The surface covered by this binder was a largely hydrophobic patch on the target's helices, edged by charged side chains and a loop carrying a tryptophan. The target was a DNA-binding GntR family transcriptional regulator from Hyphomicrobiales, possibly a single domain of it. Every structure and binding effect described here was computed rather than measured.

Target sequence: MAKDEILSTAPAEWLCPLERQPLAIQAAEKVRLAILEGHWRKGQRLPNEADLAKDLNVSRATLREAIGMLVFAGIVVRRQGSGSFIRKAI

Starting minibinder, 70 residues: MEKIIAQFPDGMAVEVEGYRIFIMESLEDPNELNVYVYDEEEERFLGQAARVSKDMSVEEIVELVLRKLQ

Folding the sequences together gives this model.
Amino acid sequence: MAKDEILSTAPAEWLCPLERQPLAIQAAEKVRLAILEGHWRKGQRLPNEADLAKDLNVSRATLREAIGMLVFAGIVVRRQGSGSFIRKAI
Amino acid sequence: MEKIIAQFPDGMAVEVEGYRIFIMESLEDPNELNVYVYDEEEERFLGQAARVSKDMSVEEIVELVLRKLQ
Repeated sequence: MAKDEILSTAPAEWLCPLERQPLAIQAAEKVRLAILEGHWRKGQRLPNEADLAKDLNVSRATLREAIGMLVFAGIVVRRQGSGSFIRKAI
Repeated sequence: MEKIIAQFPDGMAVEVEGYRIFIMESLEDPNELNVYVYDEEEERFLGQAARVSKDMSVEEIVELVLRKLQ
């Protein structure tokens, strides 16, 4: 019954198409691609979480997780008290 | 082998073998962690590798992810 400490995700699900991934991954990938395609410039501030979540049709909690992934990936940087920005340089 | 590259109140990132492993608090259950993987070479998210107990060590999570990547 129980999967000890591993609660989900088989190898096939792991490599599944984007639309079958969790919403946080889907949102993160959509934002990443939008940045790559030039929708937002390097160094630009991202829209606030409420507006961006609405535009992507996801909850604010889901978007917050997605932005966290983008920060961890080095694509977005959080600036204390100022918001989230697209990283200018590698 | 593995290197912690970021730590935040709600998660951490570990770099290993060209991947970044994101170990993040679950919004649905504070006793669980969501494990996501980003491919540094292809510069894209690979997906969610696992959801695990918060008691699982970073080293165990990294080993799990690397095993799935083989």

The binder laid its β-sheet across this patch. Its F22 and M24 covered target M69 and F72, its F45 sat between target A28 and L70, and its N34 and Y36 hydrogen-bonded to target E65. Each step made substitutions in the binder, starting from the best design so far and judged against it.

## Step 1: V52→L, L69→Y

Binder V52, on strand 5, had no stable target contact, while L69 on the binder's helix rested against target W14. With V52→L and L69→Y, the design underperformed badly in silico. No reliable pose emerged, so contacts could not explain the loss, though either larger side chain may have crowded the binder's own packing.

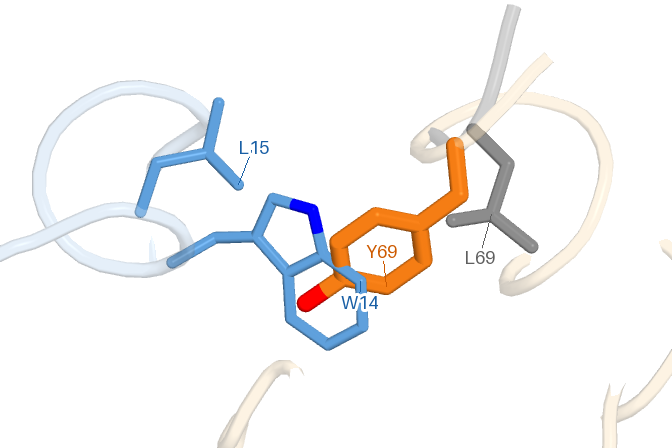
L69→Y overlaid on the earlier pose near target W14 and L15, with the old side chain gray, the new one orange and target residues blue. These views use one predicted model apiece and draw its polar contacts as dashes; a bond that most other predictions lack is treated as absent in the text.

## Step 2: A50→K, L64→F

A50→K on strand 5 and L64→F on the helix replaced residues with no consistent hold on the target. The modelled interaction got much weaker, and the binder could not be placed with confidence. Added bulk or charge may have disturbed this side of the fold.

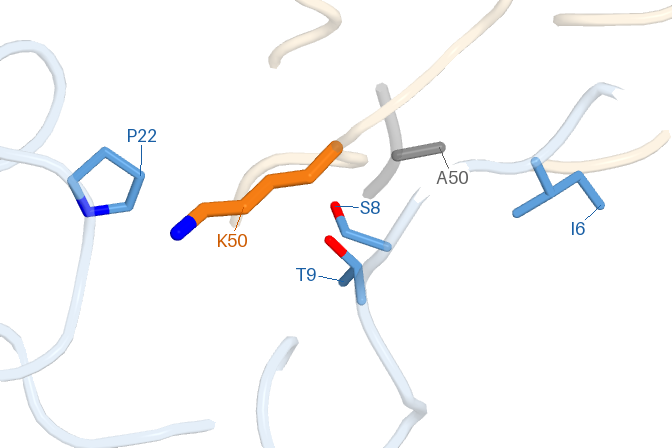
A50→K overlaid on the earlier pose near target I6, S8, T9 and P22.

## Step 3: S26→D, E32→Y

Neither binder S26, in a loop, nor E32, on strand 4, touched the target steadily. Together, S26→D and E32→Y were predicted to be very harmful. The pose became uncertain, leaving the cause unexplained.

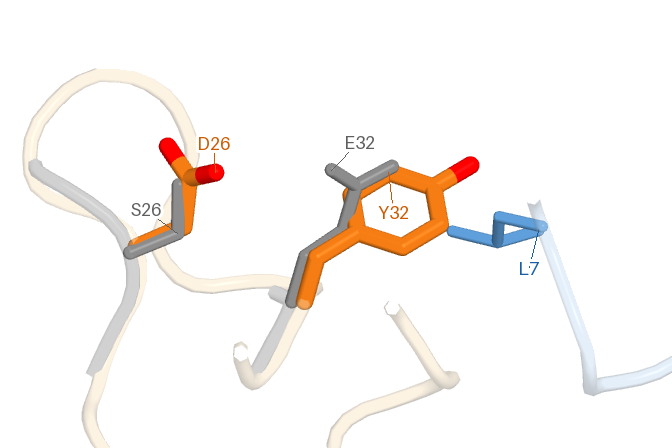
E32→Y and S26→D overlaid on the earlier pose, with target L7.

## Step 4: F22→L, E43→G

F22→L trimmed a strand 3 residue lying against target M69, F72 and A73. E43→G removed an acidic side chain from strand 5, where the backbone hydrogen-bonded to target R32. The variant far outperformed the start in silico, and both substitutions were carried forward.

Both new residues kept their predecessors' partners. Binder F45 gained packing and a backbone hydrogen bond with target E29. Meanwhile, binder R20 lost its bond to the target F72 backbone, and binder Q48 lost its bond to target Q21 and its packing against target P22. Glycine's flexibility and lack of charge may have let the strand settle nearer the acidic target E29, or leucine may have fitted the patch better. Neither substitution was tested alone.

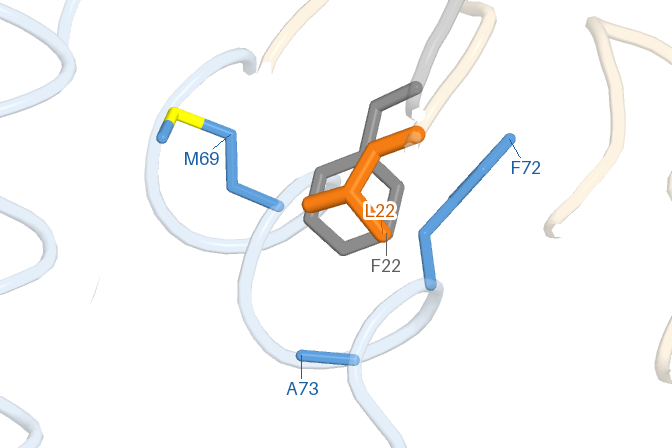
F22→L beside target M69, F72 and A73.

## Step 5: F45→H, V52→L

Binder F45 now contacted target A28, E29, R32, M69, L70 and A73, and binder V52 met target I6. F45→H with V52→L made the modelled interaction far weaker, with no dependable pose. A smaller, more polar ring probably suited the hydrophobic pocket poorly, although V52→L had also been part of the loss in step 1.

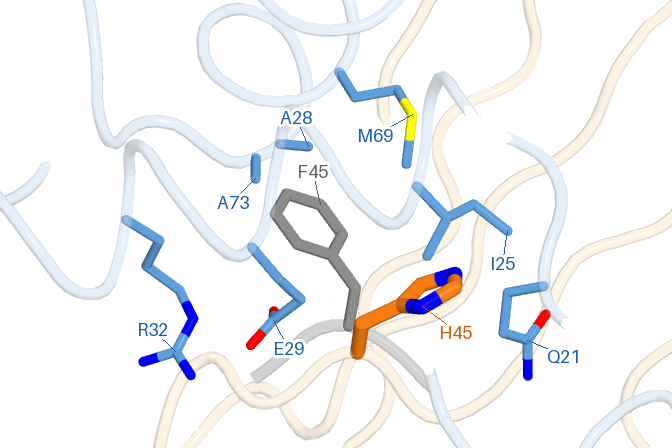
F45→H overlaid on the earlier pose among target A28, E29, R32, M69 and A73.

## Step 6: Y36→F, L69→T

Y36→F removed the hydroxyl from a strand 4 residue that touched target I25, E65 and M69 and hydrogen-bonded to that glutamate. L69→T shortened a partner of target W14. The pair was predicted to be harmful.

Binder F36 kept target I25 and M69 but lost E65, while binder T69 still reached the tryptophan. New backbone bonds to target E5 and S8 did not make up the difference. The missing hydroxyl bond was a plausible cause, though threonine may also have contributed.

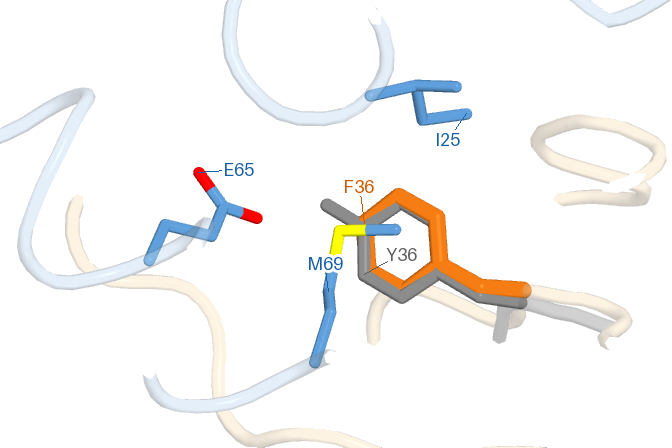
Y36→F beside target I25, E65 and M69.

## Step 7: A13→N, F45→Y

A13→N enlarged a strand 2 residue that grazed target F72, and F45→Y added a hydroxyl in the pocket by target A28 and L70. This design underperformed severely in silico and had no trustworthy pose. Both substitutions brought polar groups toward hydrophobic surface, where they may have lacked partners.

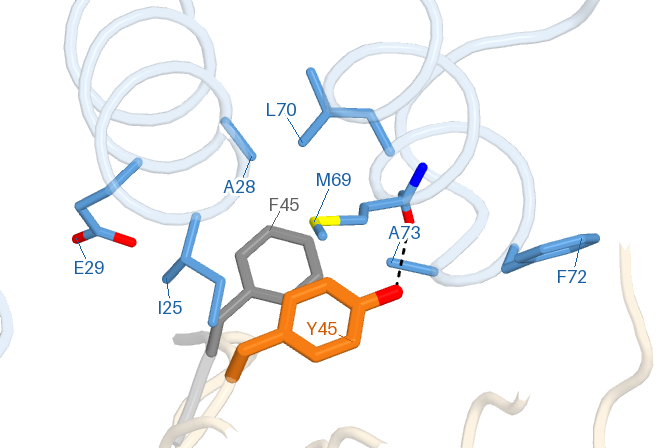
F45→Y among target I25, A28, E29, M69, L70 and A73.

## Step 8: V52→R, L69→M

V52→R and L69→M altered the residues lying against target I6 and W14, respectively. The modelled interaction weakened sharply, and the binder's placement was unresolved. A long, charged arginine was probably a poor replacement for compact valine beside an isoleucine, but methionine's share was unknown.

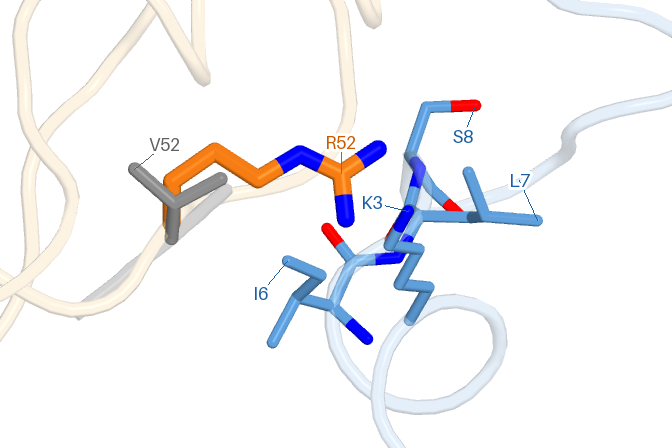
V52→R overlaid on the earlier pose near target K3, I6, L7 and S8.

## Step 9: F45→Y, A50→Y

F45→Y, in the pocket by target A28 and L70, was paired with A50→Y, where alanine brushed target L7 and S8. The combination was predicted to be highly harmful and gave no reliable pose. The repeat cast suspicion on tyrosine at binder position 45, although a large ring at position 50 could also have crowded the target's loop.

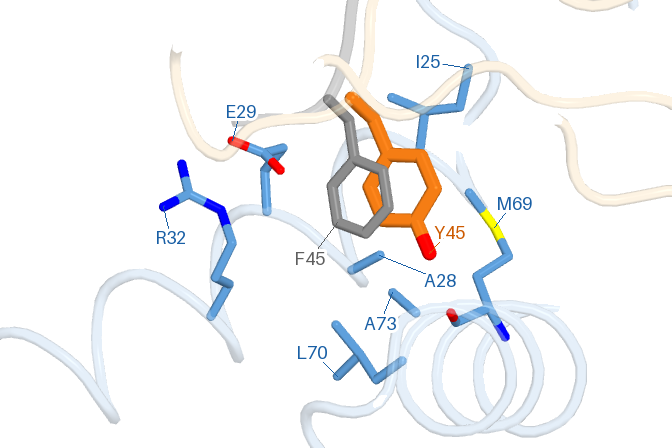
F45→Y among target A28, E29, R32, M69, L70 and A73.

## Step 10: L22→V, L64→N

L22→V shortened the residue covering target M69, F72 and A73, while L64→N made a partner of target I6 polar. In silico, the variant underperformed by a wide margin. Its pose was uncertain, but a loss of hydrophobic packing at either site was a reasonable explanation.

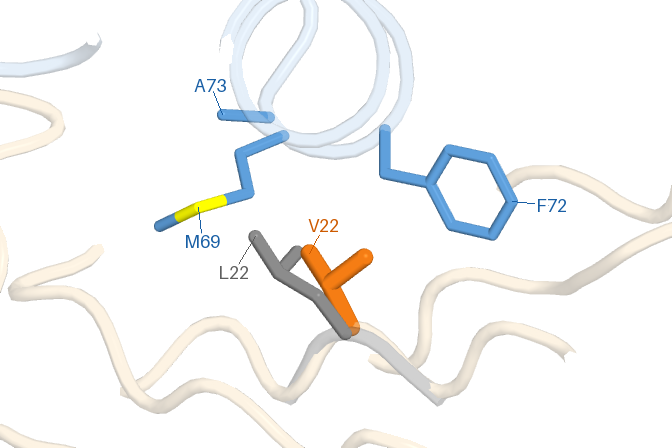
L22→V overlaid on the earlier pose beside target M69, F72 and A73.

## Step 11: R44→S, L64→K

Binder R44, on strand 5, lightly touched target E29 and R32, and binder L64 leaned on target I6. After R44→S and L64→K, the modelled interaction got weaker. Serine kept the light contacts, but lysine found no steady partner, and binder F45 stopped packing against target R32. Giving up the hydrophobic contact with target I6 may have accounted for part of the loss.

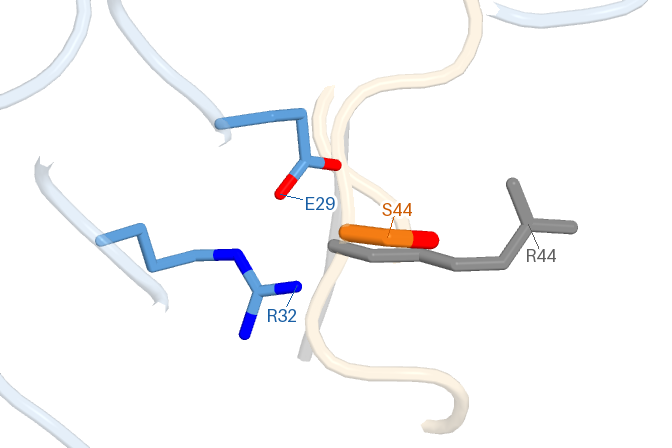
R44→S beside target E29 and R32.

## Step 12: V37→Q, A49→M

V37→Q on strand 4 and A49→M on strand 5 both replaced small residues nestled against target W14. They were predicted to be strongly harmful, and no convincing pose was found. The longer side chains may have filled the space that the tryptophan needed.

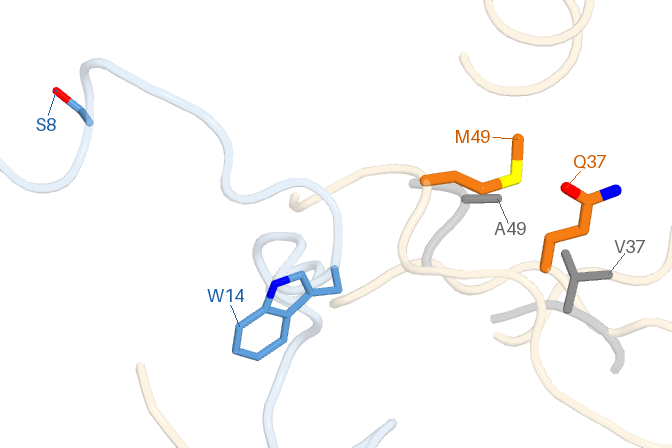
A49→M and V37→Q near target S8 and W14.

## Step 13: D10→N, R51→D

D10→N neutralized a loop residue resting on target F72. R51→D reversed a charge on strand 5, where arginine skimmed target I6, L7 and S8. The modelled interaction became far weaker, without a dependable pose. The new aspartate may have been repelled by the nearby target D4 and E5.

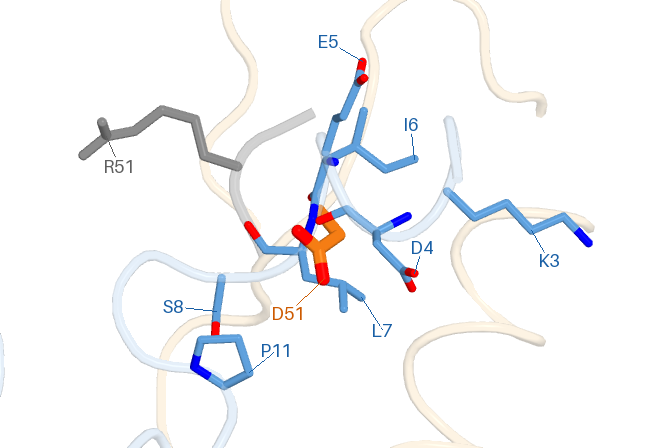
R51→D overlaid on the earlier pose near target D4, E5, I6, L7 and S8.

## Step 14: F45→W, A50→K

F45→W enlarged the ring between target A28 and L70, and A50→K added a charge where alanine just reached target L7 and S8. The design underperformed heavily in silico and could not be placed reliably. Tryptophan may have been too large for the pocket, but A50→K had also featured in the loss in step 2.

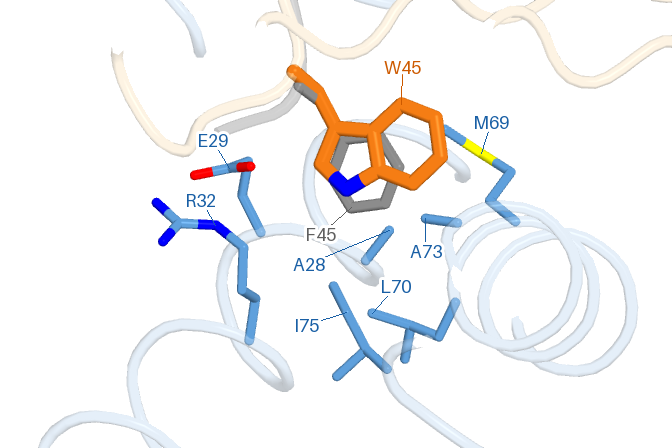
F45→W overlaid on the earlier pose among target A28, R32, M69, L70 and I75.

## Step 15: L22→I, F45→L

L22→I changed the branching of the residue over target M69, F72 and A73, while F45→L put an aliphatic side chain in the neighbouring pocket. These substitutions were predicted to be harmful.

Binder I22 lost target M69. Binder L45 retained target E29 and M69, including the backbone bond, but lost target A28, R32, L70 and A73. Hydrophobic character seemed enough to preserve a pose, whereas filling the surface probably depended on shape.

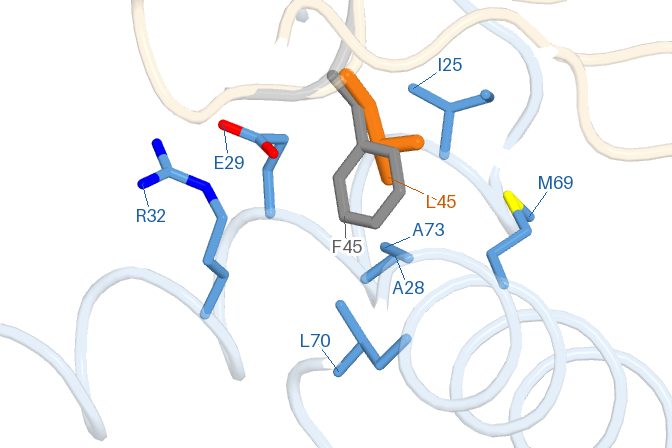
F45→L among target A28, E29, R32, M69, L70 and A73.

## Step 16: M12→F, E42→L

M12→F replaced a strand 2 residue at the fringe of target F72, and E42→L replaced a loop residue with no lasting target contact. The modelled interaction got stronger, and this became the best design so far, with both substitutions kept.

The contacts did not explain the gain. Binder F12 still only grazed target F72, binder L42 had no steady partner, and binder M24 lost its packing against target E65. Better support for the binder's own sheet or reduced negative charge may have helped.

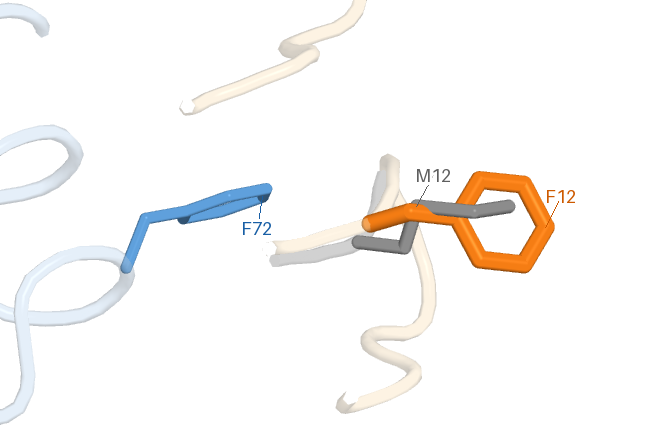
M12→F beside target F72.

## Step 17: Q48→A, D55→K

Binder Q48, on strand 5, made glancing contacts with target T9, W14, Q21, P22 and I25, and binder D55, in a loop, brushed target K3. With Q48→A and D55→K, the design greatly underperformed in silico.

The pose shifted, leaving alanine just touching target I25 and lysine without a stable partner. Binder V37 and A49 lost target W14, binder L46 lost its backbone bond to target Q21, and binder R20 approached the like-charged target R87. Glutamine's light contacts may collectively have helped position the target's loop.

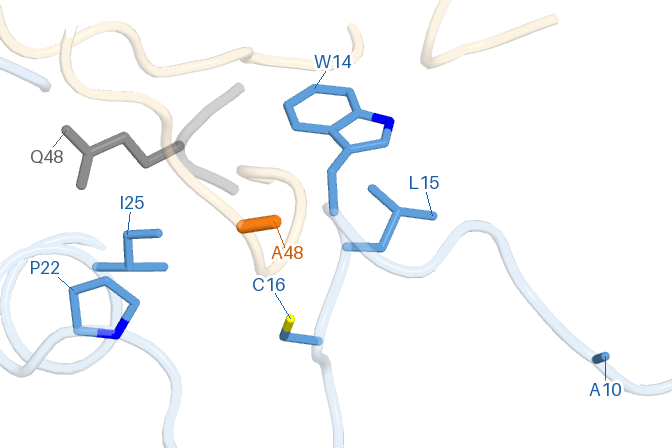
Q48→A near target W14, L15, P22 and I25.

## Step 18: M24→S, Y38→M

M24→S shortened a strand 3 residue spanning target G68, M69 and F72, while Y38→M removed a strand 4 ring lying on target A73 and I75. The pair was predicted to be very harmful.

Serine merely brushed target E65, methionine kept only target A73, and binder R51 lost its backbone bond with target L7. Reduced coverage of the hydrophobic patch was the likely cost.

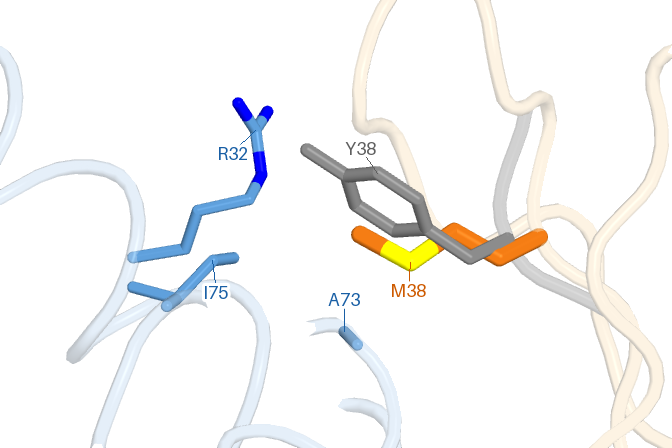
Y38→M near target R32, A73 and I75.

## Step 19: Q48→A, A49→S

Q48→A removed the glutamine that skirted target W14, Q21 and their neighbours, and A49→S added a hydroxyl to a residue seated against that tryptophan. The modelled interaction got much weaker, with no reliable pose. This was consistent with a supporting role for binder Q48, though polarity beside the tryptophan could also have been responsible.

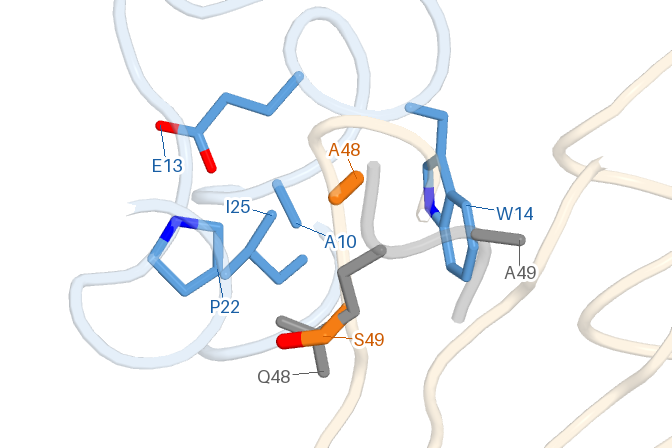
Q48→A and A49→S near target E13, W14, P22 and I25.

## The resulting design

The best design overall carried M12→F, F22→L, E42→L and E43→G. It far outperformed the start in silico, and its interface was predicted with confidence.

Final sequence: MEKIIAQFPDGFAVEVEGYRILIMESLEDPNELNVYVYDEELGRFLGQAARVSKDMSVEEIVELVLRKLQ

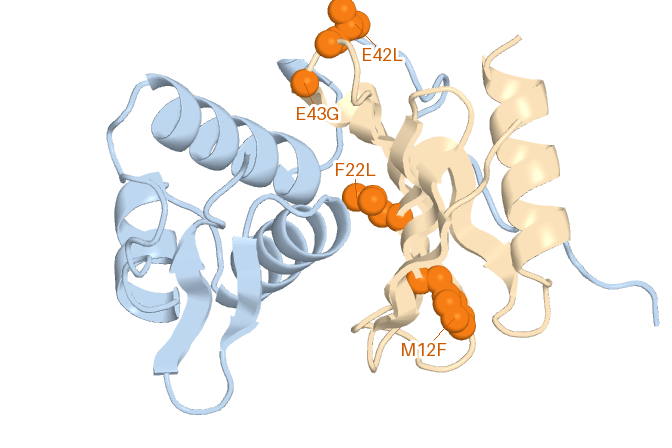
The final complex, with the target pale blue, the binder pale orange and side chains differing from the start as orange spheres.

Because substitutions came in pairs, preferences at single positions remained inferences. The predictions favored a hydrophobic sheet face over target M69, F72 and A73, built from binder F8, L22, M24, Y38 and F45. Phenylalanine appeared best suited to position 45, since every variant with histidine, tyrosine, tryptophan or leucine there underperformed. Around this core, they favored hydrogen bonds from binder N34 and Y36 to target E65, and from the strand 5 backbone to target L7, Q21, E29 and R32.

At the target's N-terminal loop, the predictions favored compact, nonpolar binder V37 and A49, together with L69, around target W14, with binder Q48 retained nearby and aliphatic binder V52 and L64 against target I6. They disfavored bulk at binder positions 49, 50 and 52, an acid at 51, and polar replacements for the side chains covering the target's hydrophobic surface.